The target is XisI, a bacterial protein. Its binding site combines an acidic loop and helix, a few strand residues, and a tyrosine-rich stretch carrying a lysine.

Target sequence: MDKLESYRCCIQTLLEKYAQSKFLNNEAENQLFFDPIRNHYQLMRVGWKDLERIYYTVLHFDIKDGKIWLQHNATDVDVGQELMEMGVAQEDIVLGLHPAYKRPYTGYGIA

Starting antibody Fv: VH: QVQLVQSGAEVKKPGSSVKVSCKVSGGTYNKFSFNWVRQAPGQGLEWMGRIGSVKGKTNYAQKFQGRVTITADESTSTAYMELSSLRSEDTAVYYCARGVYLITLDIWGQGTMVTVSS VL: DIQMTQSPSSLSASVGDRVTITCQASQDILKILNWYQHKPGKAPNLLISDASILQTGVPSRFSGSGSGTHFTFTISSLQPEDIATYYCQHLSKSLVITFGQGTKLEIK

All structures here are model-generated, and the effects on binding are predicted from them rather than measured. Numbering is sequential along each chain, not by an antibody scheme.

At the start, heavy-chain K31 forms a salt bridge with target E85, heavy-chain Y101 hydrogen-bonds to target N73, and heavy-chain I103 rests against target H98, K102 and T106. The light chain covers target Y101 and Y105, while light-chain D50 pairs with target K102.

## Candidate 1

With heavy-chain V54Q and light-chain L91V, the modelled interface holds about level. The longer glutamine in CDR-H2 trades target Q81 for M84, the shorter valine in CDR-L3 only grazes target Y105, and heavy-chain I103 leaves target H98. The starting antibody remains the working design.

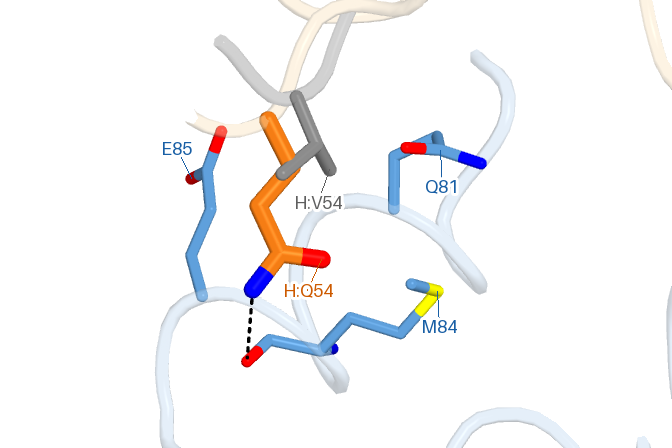
Heavy-chain V54Q near target Q81, M84 and E85, with the old side chain gray, the new one orange and target residues blue. Throughout, dashed lines are the polar contacts of just the one model drawn; a bond that most other predictions lack is treated as absent in the text.

## Candidate 2

Heavy-chain V54S joins light-chain I32Y/L95V, and the modelled interface deteriorates. The complex cannot be placed reliably, so any explanation is tentative. Light-chain I32 normally sits against target Y101, K102 and Y105, where tyrosine may be too bulky, but the other mutations could also contribute.

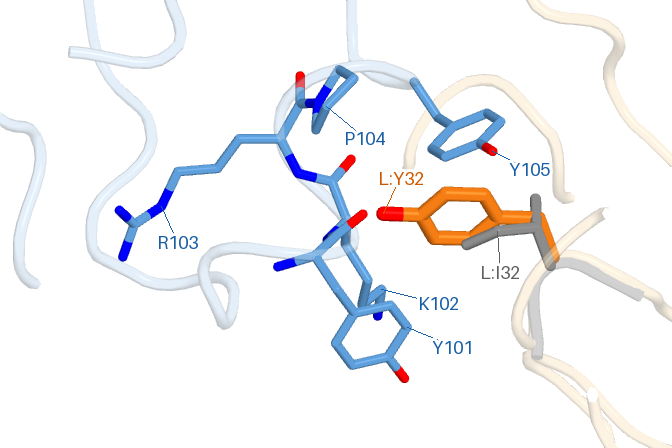
Light-chain I32Y, overlaid on the working design's pose, with target Y101, K102 and Y105.

## Candidate 3

Heavy-chain L102N/T104E improves the modelled interface. The contacts do not explain why: in CDR-H3, position 102 brushes target Y105 and T106 before and after, and position 104 has no consistent partner. Polar side chains may simply suit these loosely packed spots. Both mutations enter the working design.

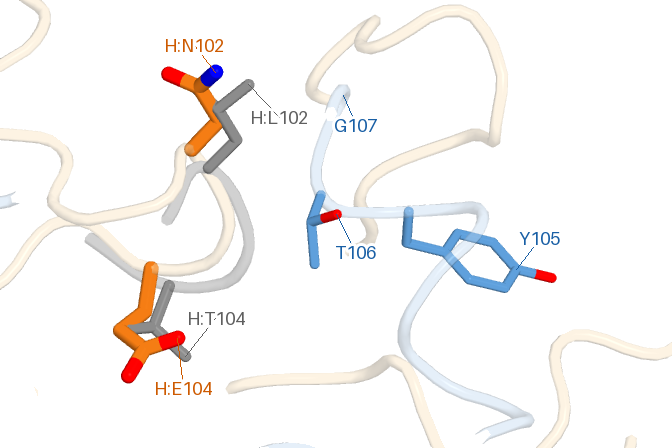
Heavy-chain L102N/T104E beside target Y105, T106 and G107.

## Candidate 4

When heavy-chain K31R/F32L is combined with light-chain I32V, the modelled interface deteriorates. Arginine keeps the lysine's contacts and adds a salt bridge to target E82, leucine skims target D76, and valine loses the isoleucine's packing against target K102. No single cause stands out, but an extra salt bridge evidently guarantees nothing.

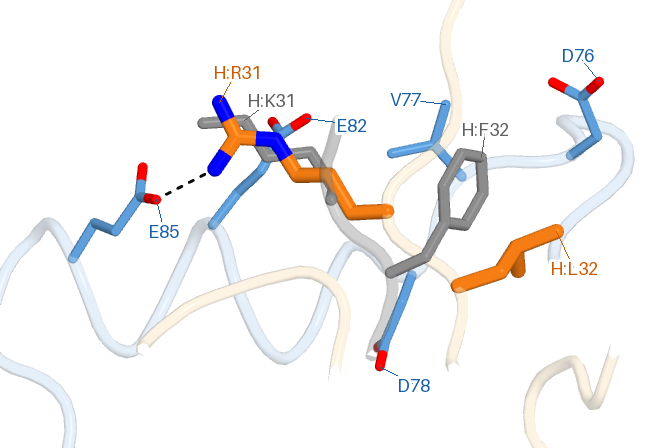
Heavy-chain K31R/F32L with target D76, V77, E82 and E85.

## Candidate 5

Heavy-chain G52Q/V100F plus light-chain I32V leaves the modelled interface essentially unchanged. Phenylalanine spreads over target D76, V77 and D78, where the old valine hardly reached D78, and glutamine lightly meets target Q81, M84 and Q90. Light-chain V32 again falls short of target K102. The added contact brings no net benefit, and nothing is kept.

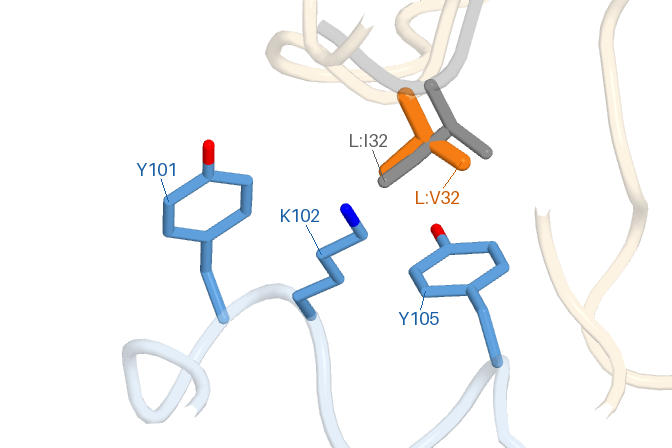
Light-chain I32V among target Y101, K102 and Y105.

## Candidate 6

Here the mutations are heavy-chain Y101T and light-chain L30I, and the modelled interface deteriorates. The CDR-H3 tyrosine lies against target L70, D78 and L95 and hydrogen-bonds to N73, whereas threonine makes only glancing contacts. Light-chain L91 also loses target Y105. Since light-chain position 30 still meets target Y101, the missing ring and hydrogen bond are the likelier cause.

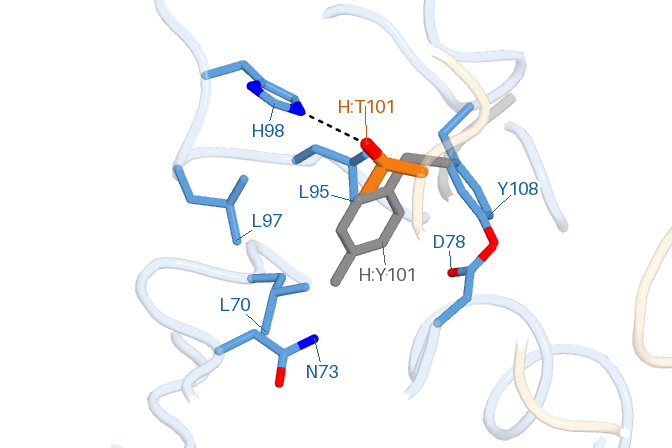
Heavy-chain Y101T facing target L70, N73, D78 and L95.

## Candidate 7

Heavy-chain F32L/G52Q makes little difference to the modelled interface. Neither original residue holds the target steadily, and their replacements merely brush target D76 and Q81, respectively, probably too lightly to matter. Heavy-chain I103 loses target H98, and the working design stays as it is.

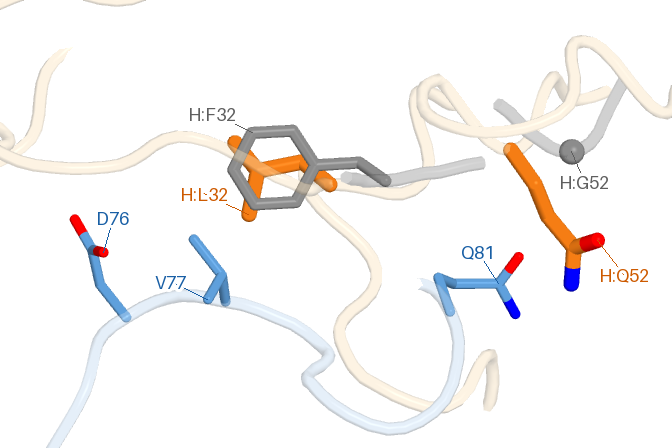
Heavy-chain F32L/G52Q near target D76, V77 and Q81.

## Candidate 8

With heavy-chain S33T/G52Q, the modelled interface improves. Two previously unengaged positions converge on target Q81: threonine hydrogen-bonds to it and glutamine packs against it. Heavy-chain F32 and S53 also gain hydrogen bonds to Q81, although heavy-chain I103 slips off target H98.

The target glutamine's amide can both donate and accept hydrogen bonds, which suits such a network. G52Q gave no gain in its earlier combinations, so the threonine or the pairing probably matters. Both are carried forward.

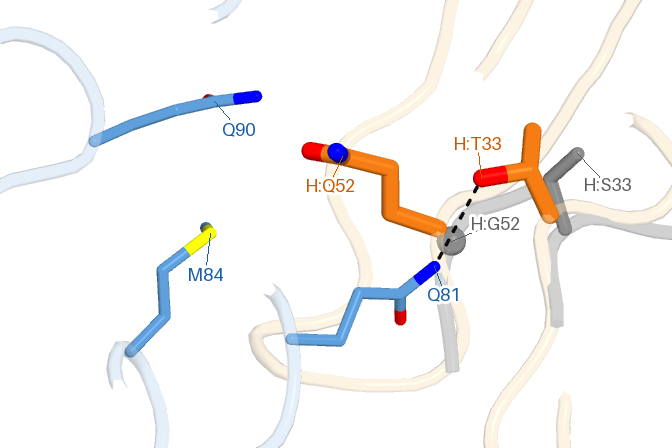
Heavy-chain S33T/G52Q with target Q81, M84 and Q90.

## Candidate 9

Next comes heavy-chain N30K/F32L/V100F, which improves the modelled interface. Phenylalanine covers target D76, V77 and D78, where valine had no stable contact, while the new lysine finds no partner. Heavy-chain Y29 now engages target Q81 and E82, even as heavy-chain positions 32 and 53 give up their hydrogen bonds to Q81.

The broad ring plausibly helps, but it also appeared in the neutral candidate 5, so context seems to count. All three mutations join the working design.

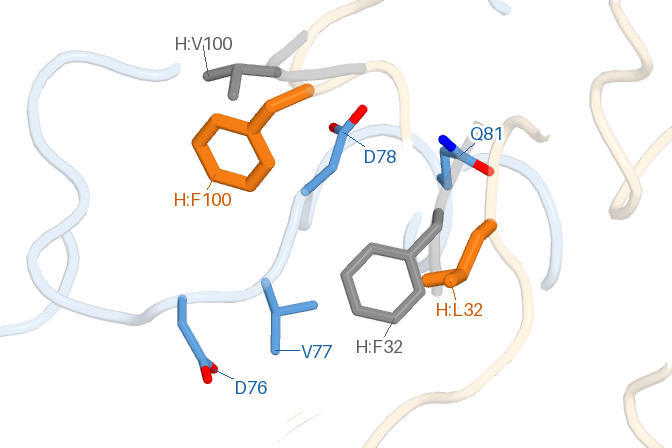
Heavy-chain F32L/V100F beside target D76, V77, D78 and Q81.

## Candidate 10

On adding heavy-chain K31H and light-chain K93R/L95I, the modelled interface deteriorates. Histidine, usually uncharged, replaces the salt bridge to target E85 with a hydrogen bond, and heavy-chain Y29 loses target Q81 and E82. The light chain changes less: arginine keeps target P104 and Y105, and isoleucine sheds only faint contacts. That points to the disturbance along the acidic helix, without proving it.

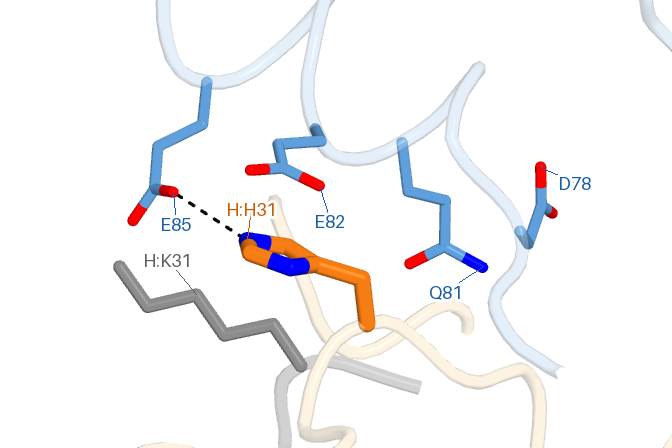
Heavy-chain K31H with target D78, Q81, E82 and E85.

## Candidate 11

Light-chain I32V/L91V improves the modelled interface and is kept. Locally, both smaller side chains lose contact, V32 with target K102 and V91 largely with target Y105. The gains lie elsewhere: heavy-chain Q52 hydrogen-bonds to target Q81 and Q90, while heavy-chain T33 releases Q81.

Trimming both residues may let the Fv settle differently. Neither brought a gain in earlier combinations, so smaller is not automatically better.

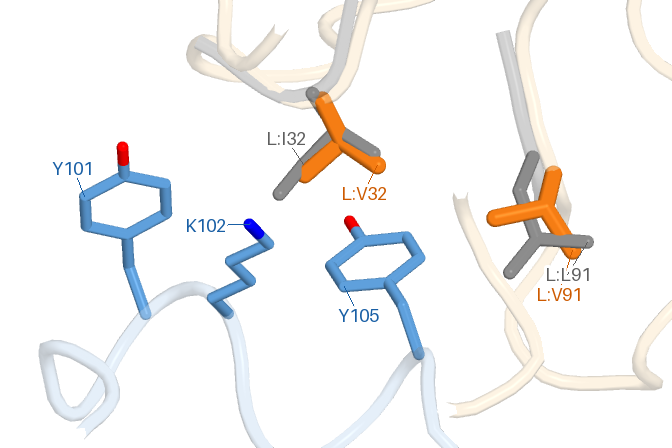
Light-chain I32V/L91V near target Y101, K102 and Y105.

## Candidate 12

Pair heavy-chain Y29V with light-chain S92Y and the modelled interface deteriorates. Valine retains target V77 and E82 but loses the tyrosine's hydrogen bonds to E85 and the Q81 backbone. Heavy-chain T33 takes over from Q52 in bonding to target Q81. The new light-chain tyrosine, like the serine, scarcely reaches target Y105, adding bulk with little apparent return.

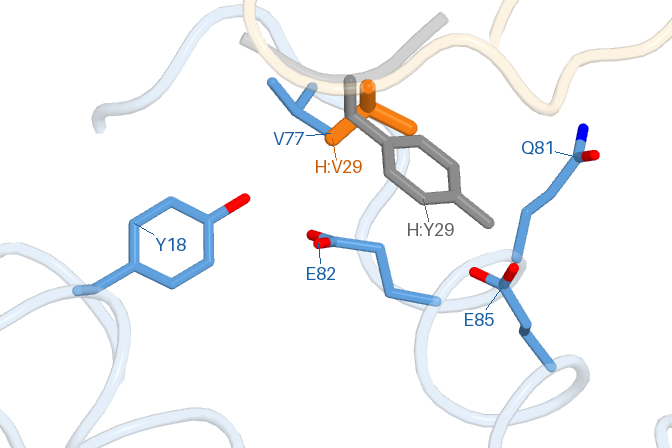
Heavy-chain Y29V with target V77, Q81, E82 and E85.

## Candidate 13

Heavy-chain Y29V returns with light-chain L95G, and the modelled interface is about as good as the working design's. Valine loses the same hydrogen bonds and glycine gives up target G107, while heavy-chain T33 regains target Q81 and heavy-chain Y101 regains target L70. Losing heavy-chain Y29 can therefore be tolerated, suggesting that light-chain S92Y contributed to the previous setback. Neither mutation is adopted.

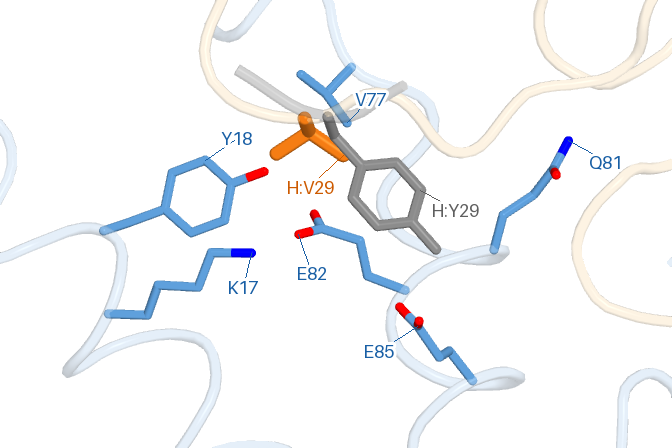
Heavy-chain Y29V near target K17, Y18, V77, Q81, E82 and E85.

## Candidate 14

With heavy-chain R98Y/I103G and light-chain L95N, the modelled interface deteriorates sharply. Glycine removes the isoleucine's packing against target K102, Y105 and T106, and may loosen CDR-H3. Tyrosine loses the arginine's hydrogen bond to the target D76 backbone, and asparagine only skims target Y105 and G107.

Heavy-chain Y29 also loses its packing, and a new salt bridge from heavy-chain K30 to target D76 fails to compensate. Since light-chain position 95 tolerated glycine, the CDR-H3 mutations are the main suspects.

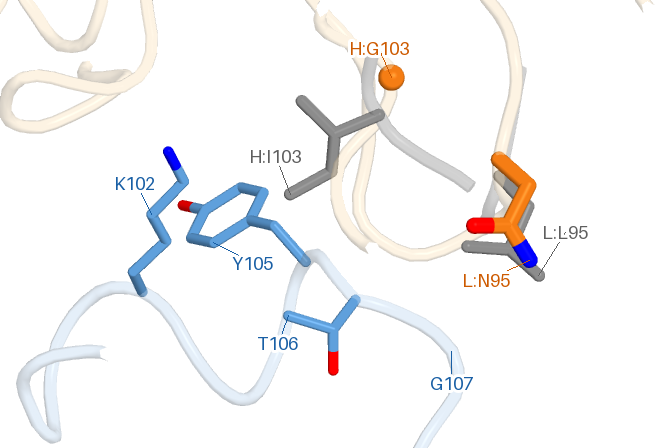
Heavy-chain I103G and light-chain L95N with target K102, Y105, T106 and G107.

## Candidate 15

Heavy-chain Y29S/Q52N/E104Q causes a large deterioration in the modelled interface. Serine lacks the tyrosine's hydrogen bonds to target Q81 and E85. Asparagine, one carbon shorter than glutamine, still bonds to target Q81 but misses Q90 and M84. E104Q removes a salt bridge that the working design by now makes with target K102.

Heavy-chain E74 also ends up near the like-charged target E85. Given candidate 13, lost reach and charge pairing may matter more than the tyrosine.

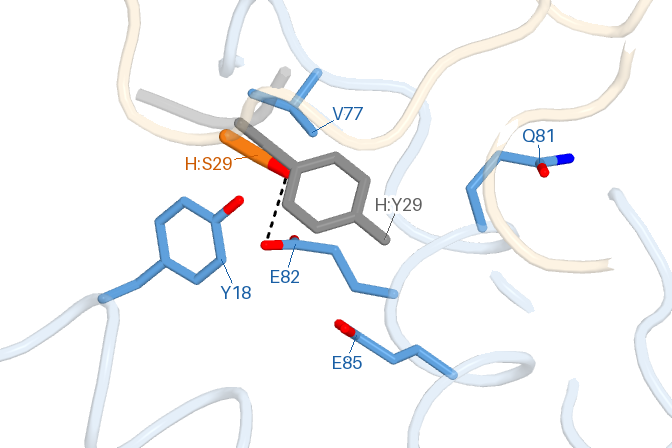
Heavy-chain Y29S beside target V77, Q81, E82 and E85.

## The resulting design

The best design is candidate 11, whose confidently modelled interface is predicted to be far better than the starting one. It carries heavy-chain N30K/F32L/S33T/G52Q/V100F/L102N/T104E and light-chain I32V/L91V.

Final sequence: VH: QVQLVQSGAEVKKPGSSVKVSCKVSGGTYKKLTFNWVRQAPGQGLEWMGRIQSVKGKTNYAQKFQGRVTITADESTSTAYMELSSLRSEDTAVYYCARGFYNIELDIWGQGTMVTVSS VL: DIQMTQSPSSLSASVGDRVTITCQASQDILKVLNWYQHKPGKAPNLLISDASILQTGVPSRFSGSGSGTHFTFTISSLQPEDIATYYCQHVSKSLVITFGQGTKLEIK

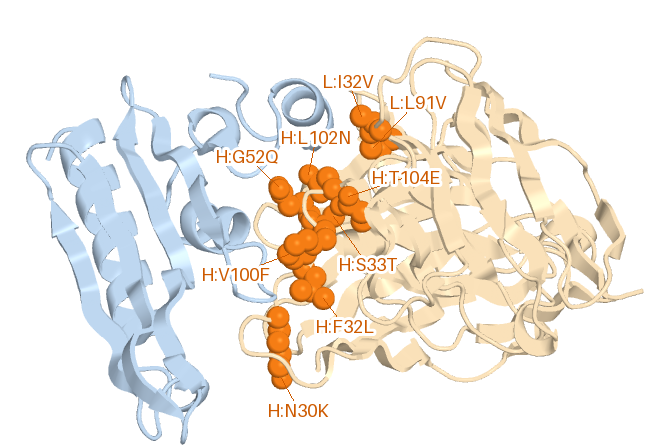
The final complex, with the target pale blue, the binder pale orange and side chains that differ from the start as orange spheres.

Although no mutation was tested alone, the predictions favor a CDR-H3 with substantial side chains: heavy-chain F100 over target D76 to D78, heavy-chain Y101 reaching target N73 and L95, and heavy-chain I103 against target K102, Y105 and T106. Heavy-chain R98 and N102 add hydrogen bonds to the target backbone.

Around that core, they favor a long polar residue at heavy-chain 52, accompanied by T33, to reach target Q81 and Q90. Charges are best matched, with heavy-chain K31 facing target E85, and heavy-chain E104 and light-chain D50 facing target K102. Compact valines at light-chain 32 and 91 together suit the target's tyrosine patch.

The models argue against shrinking heavy-chain 101 or 103, shortening heavy-chain Q52, neutralizing the salt bridges, or placing bulky aromatics at light-chain 32 or 92.